# Fitting a Two-Helix Binder to a Mixed Greasy and Charged Surface

The target is the 8-oxo-dGTP diphosphatase of Eubacteriales, an enzyme that hydrolyzes an oxidized, mutagenic nucleotide. The site poses a mixed chemical problem. Target residues F55, P56, M150 and V151 offer greasy surface, while E145 and E146 add negative charge, and R20, R49, K53 and K153 add positive charge. A binder must bury nonpolar side chains without stranding the charges beside them.

Target sequence: MELWDVLDKNRKKTRRIVERGKPMNPGEFHLVVFAFIKNSKGQILISKRTPNKAFPNTWEITGGSAIAGEDSFRAIVREVKEELGIELTSNGRIIRSTVHEGECSYFADVWLFEQDIDIEDVICQPEEVSEAKLVSKEEIYRLFEEGIFMVGKPSIIEWLQLI

The starting point is a minibinder of 79 residues. In its modelled pose, helix 1 lays L16 against F55, T58, G147 and V151, with R8 and R15 pairing with E145. Helix 2 places E55 near R20 and E56 near R49 and K53. The loop after it brings M59 and E63 to Y106 and H100.

Starting binder sequence: MDESQLTRREKALLRLIRNSLEAAEKNGEKPDALKVPKGMSAEEFYEALAKIYPEEFGMDFSEEGISVERLEIILRLLQ

A model of the two together, with the target as the first chain:
Amino acid sequence: MELWDVLDKNRKKTRRIVERGKPMNPGEFHLVVFAFIKNSKGQILISKRTPNKAFPNTWEITGGSAIAGEDSFRAIVREVKEELGIELTSNGRIIRSTVHEGECSYFADVWLFEQDIDIEDVICQPEEVSEAKLVSKEEIYRLFEEGIFMVGKPSIIEWLQLI
Amino acid sequence: MDESQLTRREKALLRLIRNSLEAAEKNGEKPDALKVPKGMSAEEFYEALAKIYPEEFGMDFSEEGISVERLEIILRLLQ
Repeated sequence: MELWDVLDKNRKKTRRIVERGKPMNPGEFHLVVFAFIKNSKGQILISKRTPNKAFPNTWEITGGSAIAGEDSFRAIVREVKEELGIELTSNGRIIRSTVHEGECSYFADVWLFEQDIDIEDVICQPEEVSEAKLVSKEEIYRLFEEGIFMVGKPSIIEWLQLI
Repeated sequence: MDESQLTRREKALLRLIRNSLEAAEKNGEKPDALKVPKGMSAEEFYEALAKIYPEEFGMDFSEEGISVERLEIILRLLQ
């Protein structure tokens, strides 16, 4: 059971907590976070979804929903640690924040962390991630064009230009 | 069907969906696999994609990229 803090339109916590997958009221939001982790060579850490997930065998950057009690930073640090076994050692920065209103409204923060990662230190969560690698932006564009990189809000190309 | 009316992002989405459907066919359907049955409406297709994409990335297609009208074109190319 995954619980989310409910935020208002001004991104303030409302004290309401909702279970993932349960209806949210109009004007209620949750928080989603994503991380670009870029090394000193300009390579980005990406991970491959397992065969058991929707969009199987497809590459992505790490992300997920903030759980109740987390701010944006704690959420992304937890997601990276859980999925890839990586301890983020810097404060990072948010390079893009967006808002989406729909049946399940949310704020999205896109983080950038600059950190040298030894790929041998990555520990993939076996139920979520089958493989990780460090790749150039150009490789991500190629994977995107081939339809084996998660599209995100079809904005991954724009996000790559920010880093 | 002709992909020439699709943008770069829409072509990438079309290819992503085709790859996902092909993987499901080869490896058997998973409980969470995306399904595009014949007769699916554009609204149903949008809802299915939005559910999968927001769940994995917390994102929705409508605000930053692909409208329901554009998804209708993609859906026709899948069927």

Structures and outcomes alike are computed: each verdict is a forecast of how binding changes, and nothing here has been measured. Each candidate is compared with the incumbent, the best design so far.

## 1. K30Q and D60K

The first candidate carries two loop mutations, K30Q and D60K. It scores level with the incumbent, which stays. In the incumbent, K30 only brushes target N52 and D60 only brushes K153. Q30 rests more firmly on N52, and K60 forms a backbone-to-backbone hydrogen bond with E101, but F57 on helix 2 loses its contact with M150. These modest gains and the loss may offset each other.

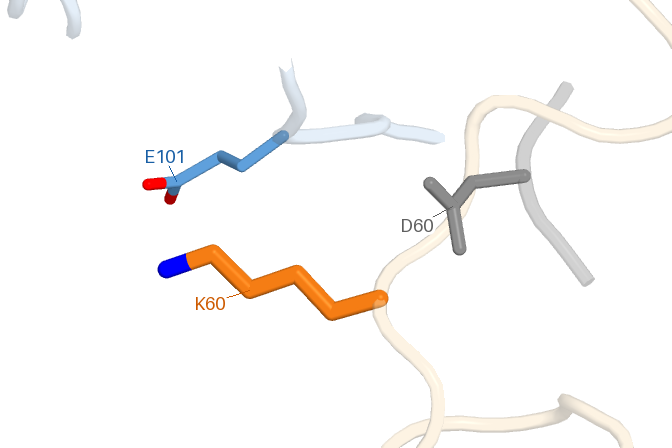
Close-up of D60K near target residue E101, with the old side chain gray, the new one orange and the target's residues blue. In every panel, a dashed line is a polar contact in that particular model; the text counts only contacts that most of the models share.

## 2. R8M and D32A

Here R8M sits on helix 1 and D32A in the loop between the helices. The pair is predicted to be tolerated, with no clear change, and the incumbent is kept. R8 pairs its positive charge with target E145; M8 gives up that salt bridge but still covers E145 and adds contact with I157. Residue 32 grazes A54 before and after. Methionine's nonpolar contact may compensate for the lost charge pair.

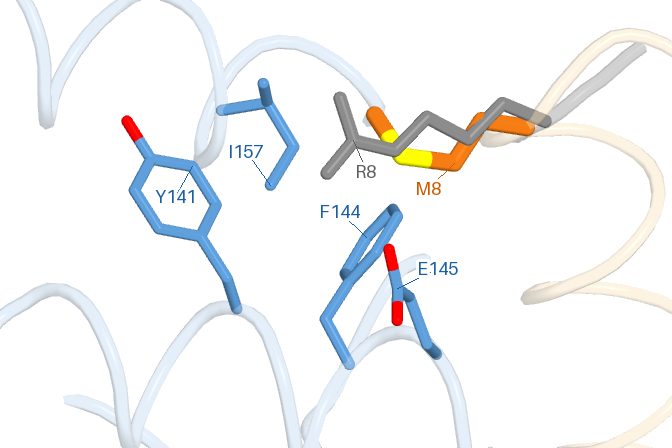
Close-up of R8M beside target residues Y141, F144, E145 and I157.

## 3. R8G and N19H

Both mutations, R8G and N19H, fall on helix 1. The candidate scores far below the incumbent, which remains in place. R8 had its salt bridge with E145, and the N19 side chain hydrogen-bonded to the backbone of E146 and G147. The model no longer places the variant reliably, so no new contacts can be read. Glycine has no side chain to replace arginine's contacts, which may contribute, but the two mutations are not separated.

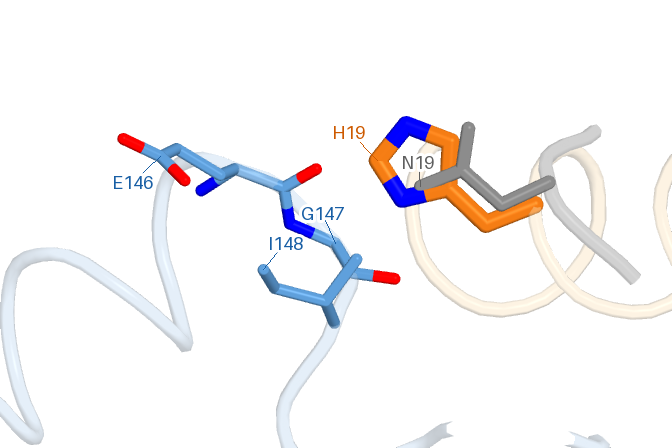
Close-up of N19H, with the variant laid onto the earlier design's pose, near target residues E146, G147 and I148.

## 4. M59L and E63D

This candidate changes two residues of the loop after helix 2: M59L and E63D. It is predicted to bind much more tightly than the incumbent and replaces it. The contacts do not explain why. M59 had touched Y106, G152 and K153, and E63 had hydrogen-bonded to H100, yet neither replacement holds a lasting contact in this model. F57 also loses M150 and G152, while the Y53 side chain gains a hydrogen bond to the backbone of V151.

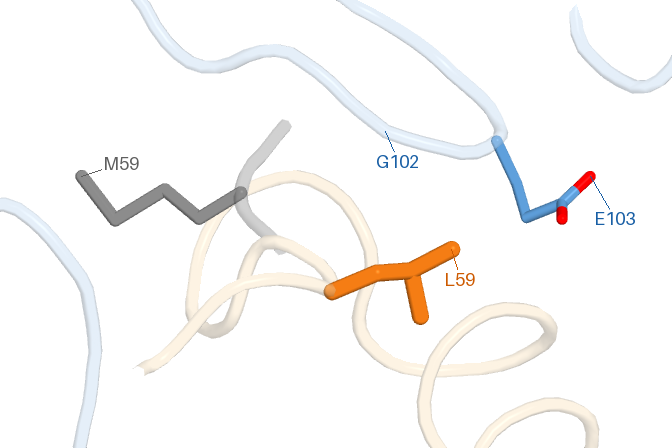
Close-up of M59L, with the old binder laid onto the new pose, near target residues G102 and E103.

## 5. S20I and Y53T

S20I is on helix 1 and Y53T on helix 2. Together they are predicted to bind more weakly, so the incumbent stands. I20 keeps S20's contact with F55 and adds P56. Y53, however, had covered F55, M150 and V151 and hydrogen-bonded to the backbone of V151; T53 retains only F55. L16 also loses T58. The smaller threonine offers less surface, a plausible reason for the drop, though S20I may share in it.

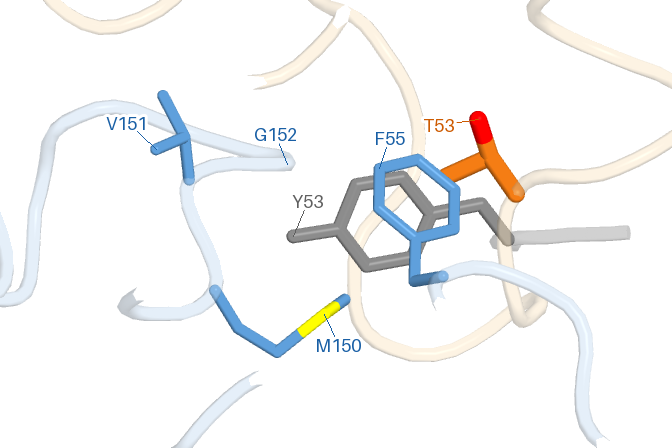
Close-up of Y53T facing target residues F55, M150, V151 and G152.

## 6. L16M and E56D

L16M lies on helix 1 and E56D on helix 2. The result is about even with the incumbent, which is not replaced. M16 keeps all of L16's contacts, with F55, T58, G147 and V151, and adds M150. E56 had merely grazed Y106; D56 forms a salt bridge with R49 but also sits near the like-charged E60. Methionine is nonpolar, like leucine, which probably helps it suit this greasy spot.

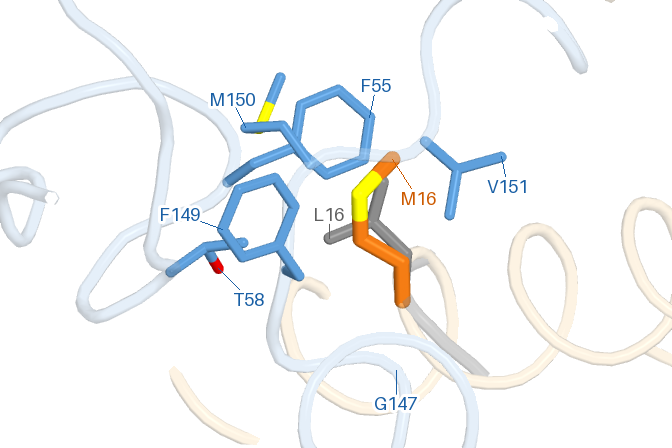
Close-up of L16M among target residues F55, T58, G147, F149, M150 and V151.

## 7. L16Y and Y53L

The next candidate combines L16Y on helix 1 with Y53L on helix 2. It is predicted to be severely damaging, and the incumbent holds. Before the change, L16 nestled against F55, T58, G147 and V151, while Y53 covered F55, M150 and V151 and hydrogen-bonded to the V151 backbone. Afterward, the binding pose is too uncertain to interpret. Tyrosine may be too bulky for L16's place, and leucine cannot make Y53's side-chain hydrogen bond; either could matter.

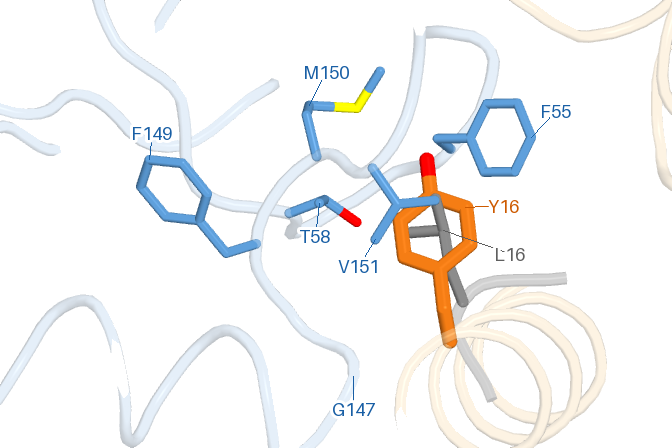
Close-up of L16Y at target residues F55, T58, G147, F149, M150 and V151.

## 8. R15Y and L16S

Two neighbors on helix 1 change together: R15Y and L16S. The candidate falls far below the incumbent, which is retained. R15's side chain had hydrogen-bonded to the backbone of E145 and lain against E146, while L16 filled its greasy contacts with F55, T58, G147 and V151. No trustworthy pose survives. Small, polar serine is a poor substitute for leucine there, a likely part of the loss, but R15Y cannot be excluded.

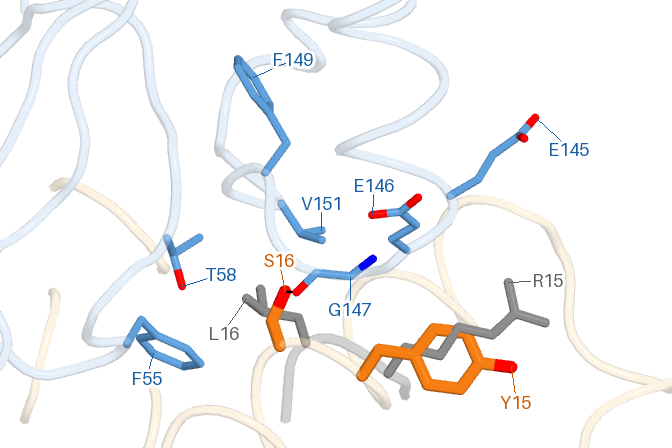
Close-up of L16S and R15Y near target residues F55, T58, E145, E146, G147, F149 and V151.

## 9. R15A and E56N

R15A is on helix 1, E56N on helix 2. This pairing is predicted to bind far more weakly, leaving the incumbent unchanged. A15 only skims E146 and G147, without R15's hydrogen bond to the E145 backbone. N56 makes no durable contact, where E56 had made only a faint one with Y106. R8 also loses E145, and Y53 loses both F55 and its hydrogen bond to V151. Alanine's short, uncharged side chain probably accounts for some of this.

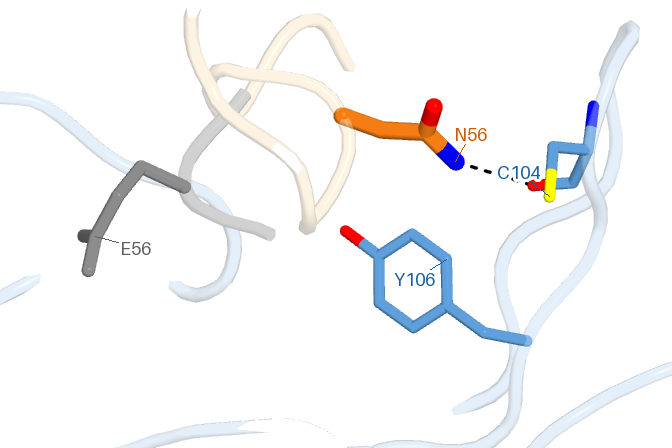
Close-up of E56N, with the old binder laid onto the new pose, near target residues C104 and Y106.

## 10. S20A and L49S

S20A on helix 1 is joined by L49S on helix 2. The candidate scores far below the incumbent, which carries on. A20 keeps the contact with F55 that S20 had. L49 had only a marginal contact with F55, and S49 has none that lasts. The whole pose moves: I52 leaves A54 and F55, and Y53 leaves M150, although E56 gains a salt bridge with R49. Swapping greasy leucine for polar serine may unsettle helix 2, but this is not isolated.

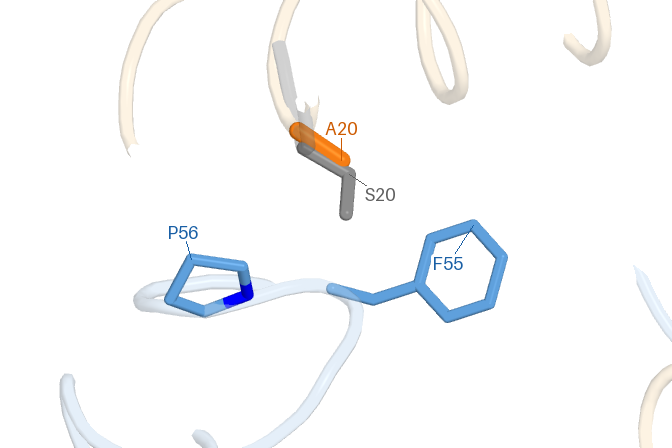
Close-up of S20A near target residues F55 and P56.

## 11. A12E and Y53R

A12E is on helix 1 and Y53R on helix 2. The prediction is strongly unfavorable, and the incumbent is kept. A12 had rested on F144, and Y53 had covered F55, M150 and V151 while hydrogen-bonding to the V151 backbone. The variant has no dependable pose. Both mutations put charge where the incumbent touches mainly nonpolar side chains, which may be costly; E12 would also lie in the neighborhood of the acidic E145.

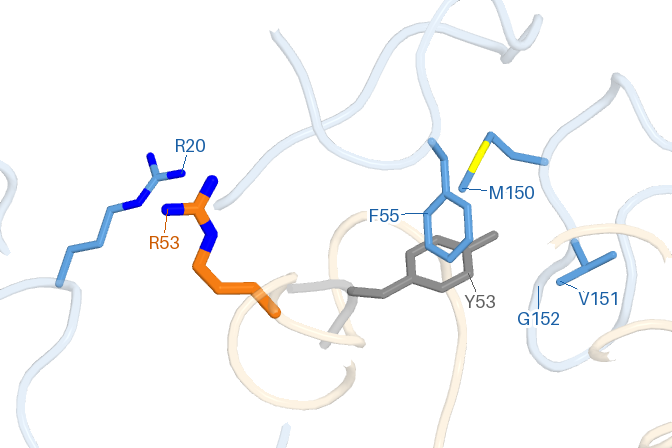
Close-up of Y53R near target residues R20, F55, M150, V151 and G152.

## 12. E55D and D60P

E55D sits on helix 2 and D60P in the following loop. The pair is predicted to be damaging, so the incumbent remains. E55 had a salt bridge with R20; D55 only grazes R20, H30, V32, F34 and S65. The backbone of D60 had hydrogen-bonded to K153, whereas P60 just skims H100. S62 picks up a hydrogen bond to K153, but Y53 loses its own to V151. Aspartate keeps the charge on a shorter side chain, which may not reach R20 as well.

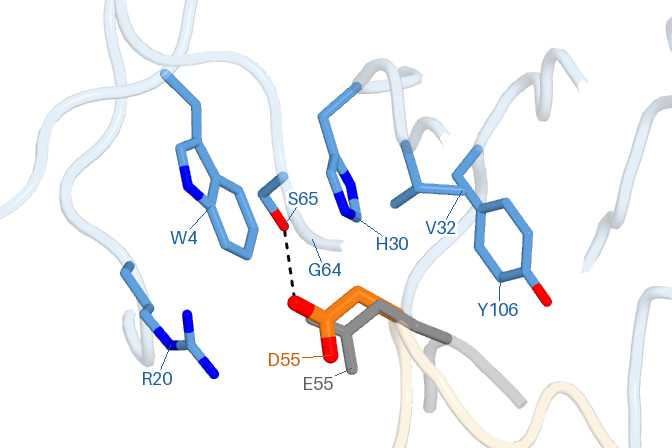
Close-up of E55D near target residues W4, R20, H30, V32, G64, S65 and Y106.

## 13. L16Y and F61D

L16Y returns on helix 1, now with F61D in the loop after helix 2. The candidate scores far below the incumbent, which is unchanged. L16 had its usual contacts with F55, T58, G147 and V151, while F61 had no lasting contact with the target. The new pose cannot be trusted. Tyrosine's size at position 16 is again a plausible problem, but exchanging greasy F61 for a charged residue could also disturb the binder itself.

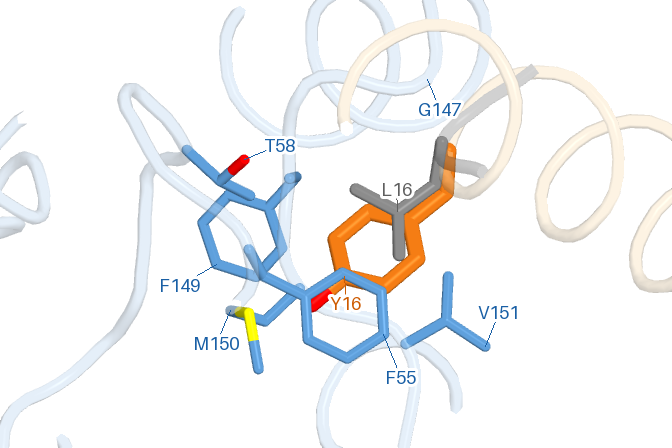
Close-up of L16Y, here paired with F61D, near target residues F55, T58, G147, F149, M150 and V151.

## 14. K30P and P54F

K30P is in the loop between the helices and P54F on helix 2. The pair is predicted to be advantageous and becomes the incumbent. P30 keeps K30's contact with N52 and adds K53. P54 had no lasting contact; F54 reaches W4, G21, M24 and C104. The pose shifts, L13 gains V151, and the backbones of E55 and E56 hydrogen-bond to R20, although Y53 loses F55, M150 and V151. The new aromatic surface against W4 and M24 probably helps, but K30P may also contribute.

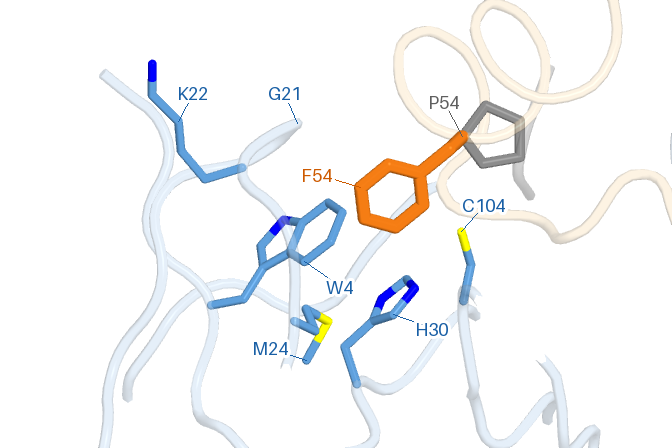
Close-up of P54F near target residues W4, G21, K22, M24, H30 and C104.

## 15. L13F and E64L

L13F is on helix 1 and E64L in the loop after helix 2. Together they score above the incumbent and are carried forward. F13 keeps L13's contact with V151. E64 had only loose contact with V151, G152, K153 and P154; L64 settles against V151 and G152. Y53 regains F55 and its hydrogen bond to the V151 backbone, and L59 gains K153, while I52 loses A54. Greasy leucine should suit V151 better than charged glutamate, though L13F may share the benefit.

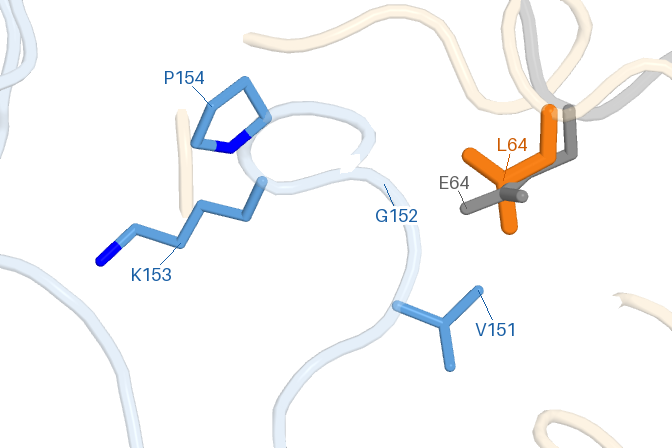
Close-up of E64L near target residues V151, G152, K153 and P154.

## The finished design

The best design is this last candidate. It combines M59L, E63D, K30P, P54F, L13F and E64L, and is predicted to bind far more tightly than the starting binder.

Final binder sequence: MDESQLTRREKAFLRLIRNSLEAAEKNGEPPDALKVPKGMSAEEFYEALAKIYFEEFGLDFSDLGISVERLEIILRLLQ

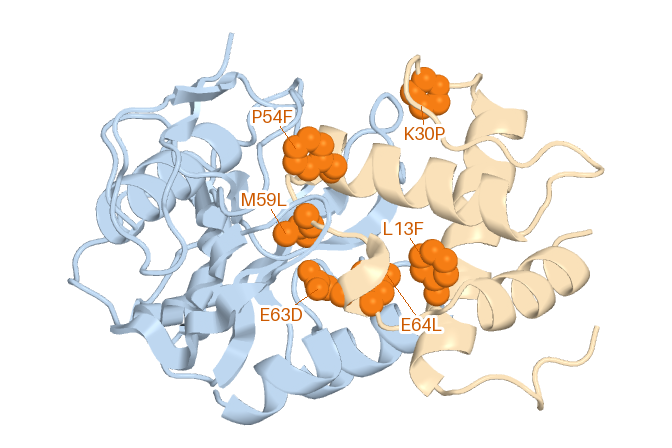
The whole final complex, with the target pale blue, the binder pale orange and the side chains that differ from the start shown as orange spheres.

## What this target wants from a binder

The predictions favor a nonpolar side chain at position 16, facing F55, G147 and V151. Leucine and methionine both serve; each candidate with tyrosine or serine there fails badly, always with a second mutation present. On the same helix, R15 and N19 reach the backbone of E145, E146 and G147, and the candidates that replace them score far lower. R8 is more flexible: methionine is tolerated, while glycine appears in a failed pair.

On helix 2, Y53 is best left alone, since threonine, leucine and arginine all appear in losing pairs. Its contacts are not indispensable, however, because P54F arrives with an improvement even as they vanish. Position 54 favors a large aromatic near W4 and C104. Acidic E56 suits R49 and K53 in the final model, and aspartate is tolerated there.

In the following loop, leucine at 59 and 64 and aspartate at 63 belong to the best design. There L59 meets V32, Y106 and K153, L64 meets V151 and G152, and D63 hydrogen-bonds to H100 and Y106. In the loop between the helices, P30 rests on N52 and K53.

The predictions advise against bulky or polar replacements at 16, charge at 12 or 53, and loss of R15's side chain. Because every candidate changes two residues, these remain cautions about combinations, not proven effects of single mutations.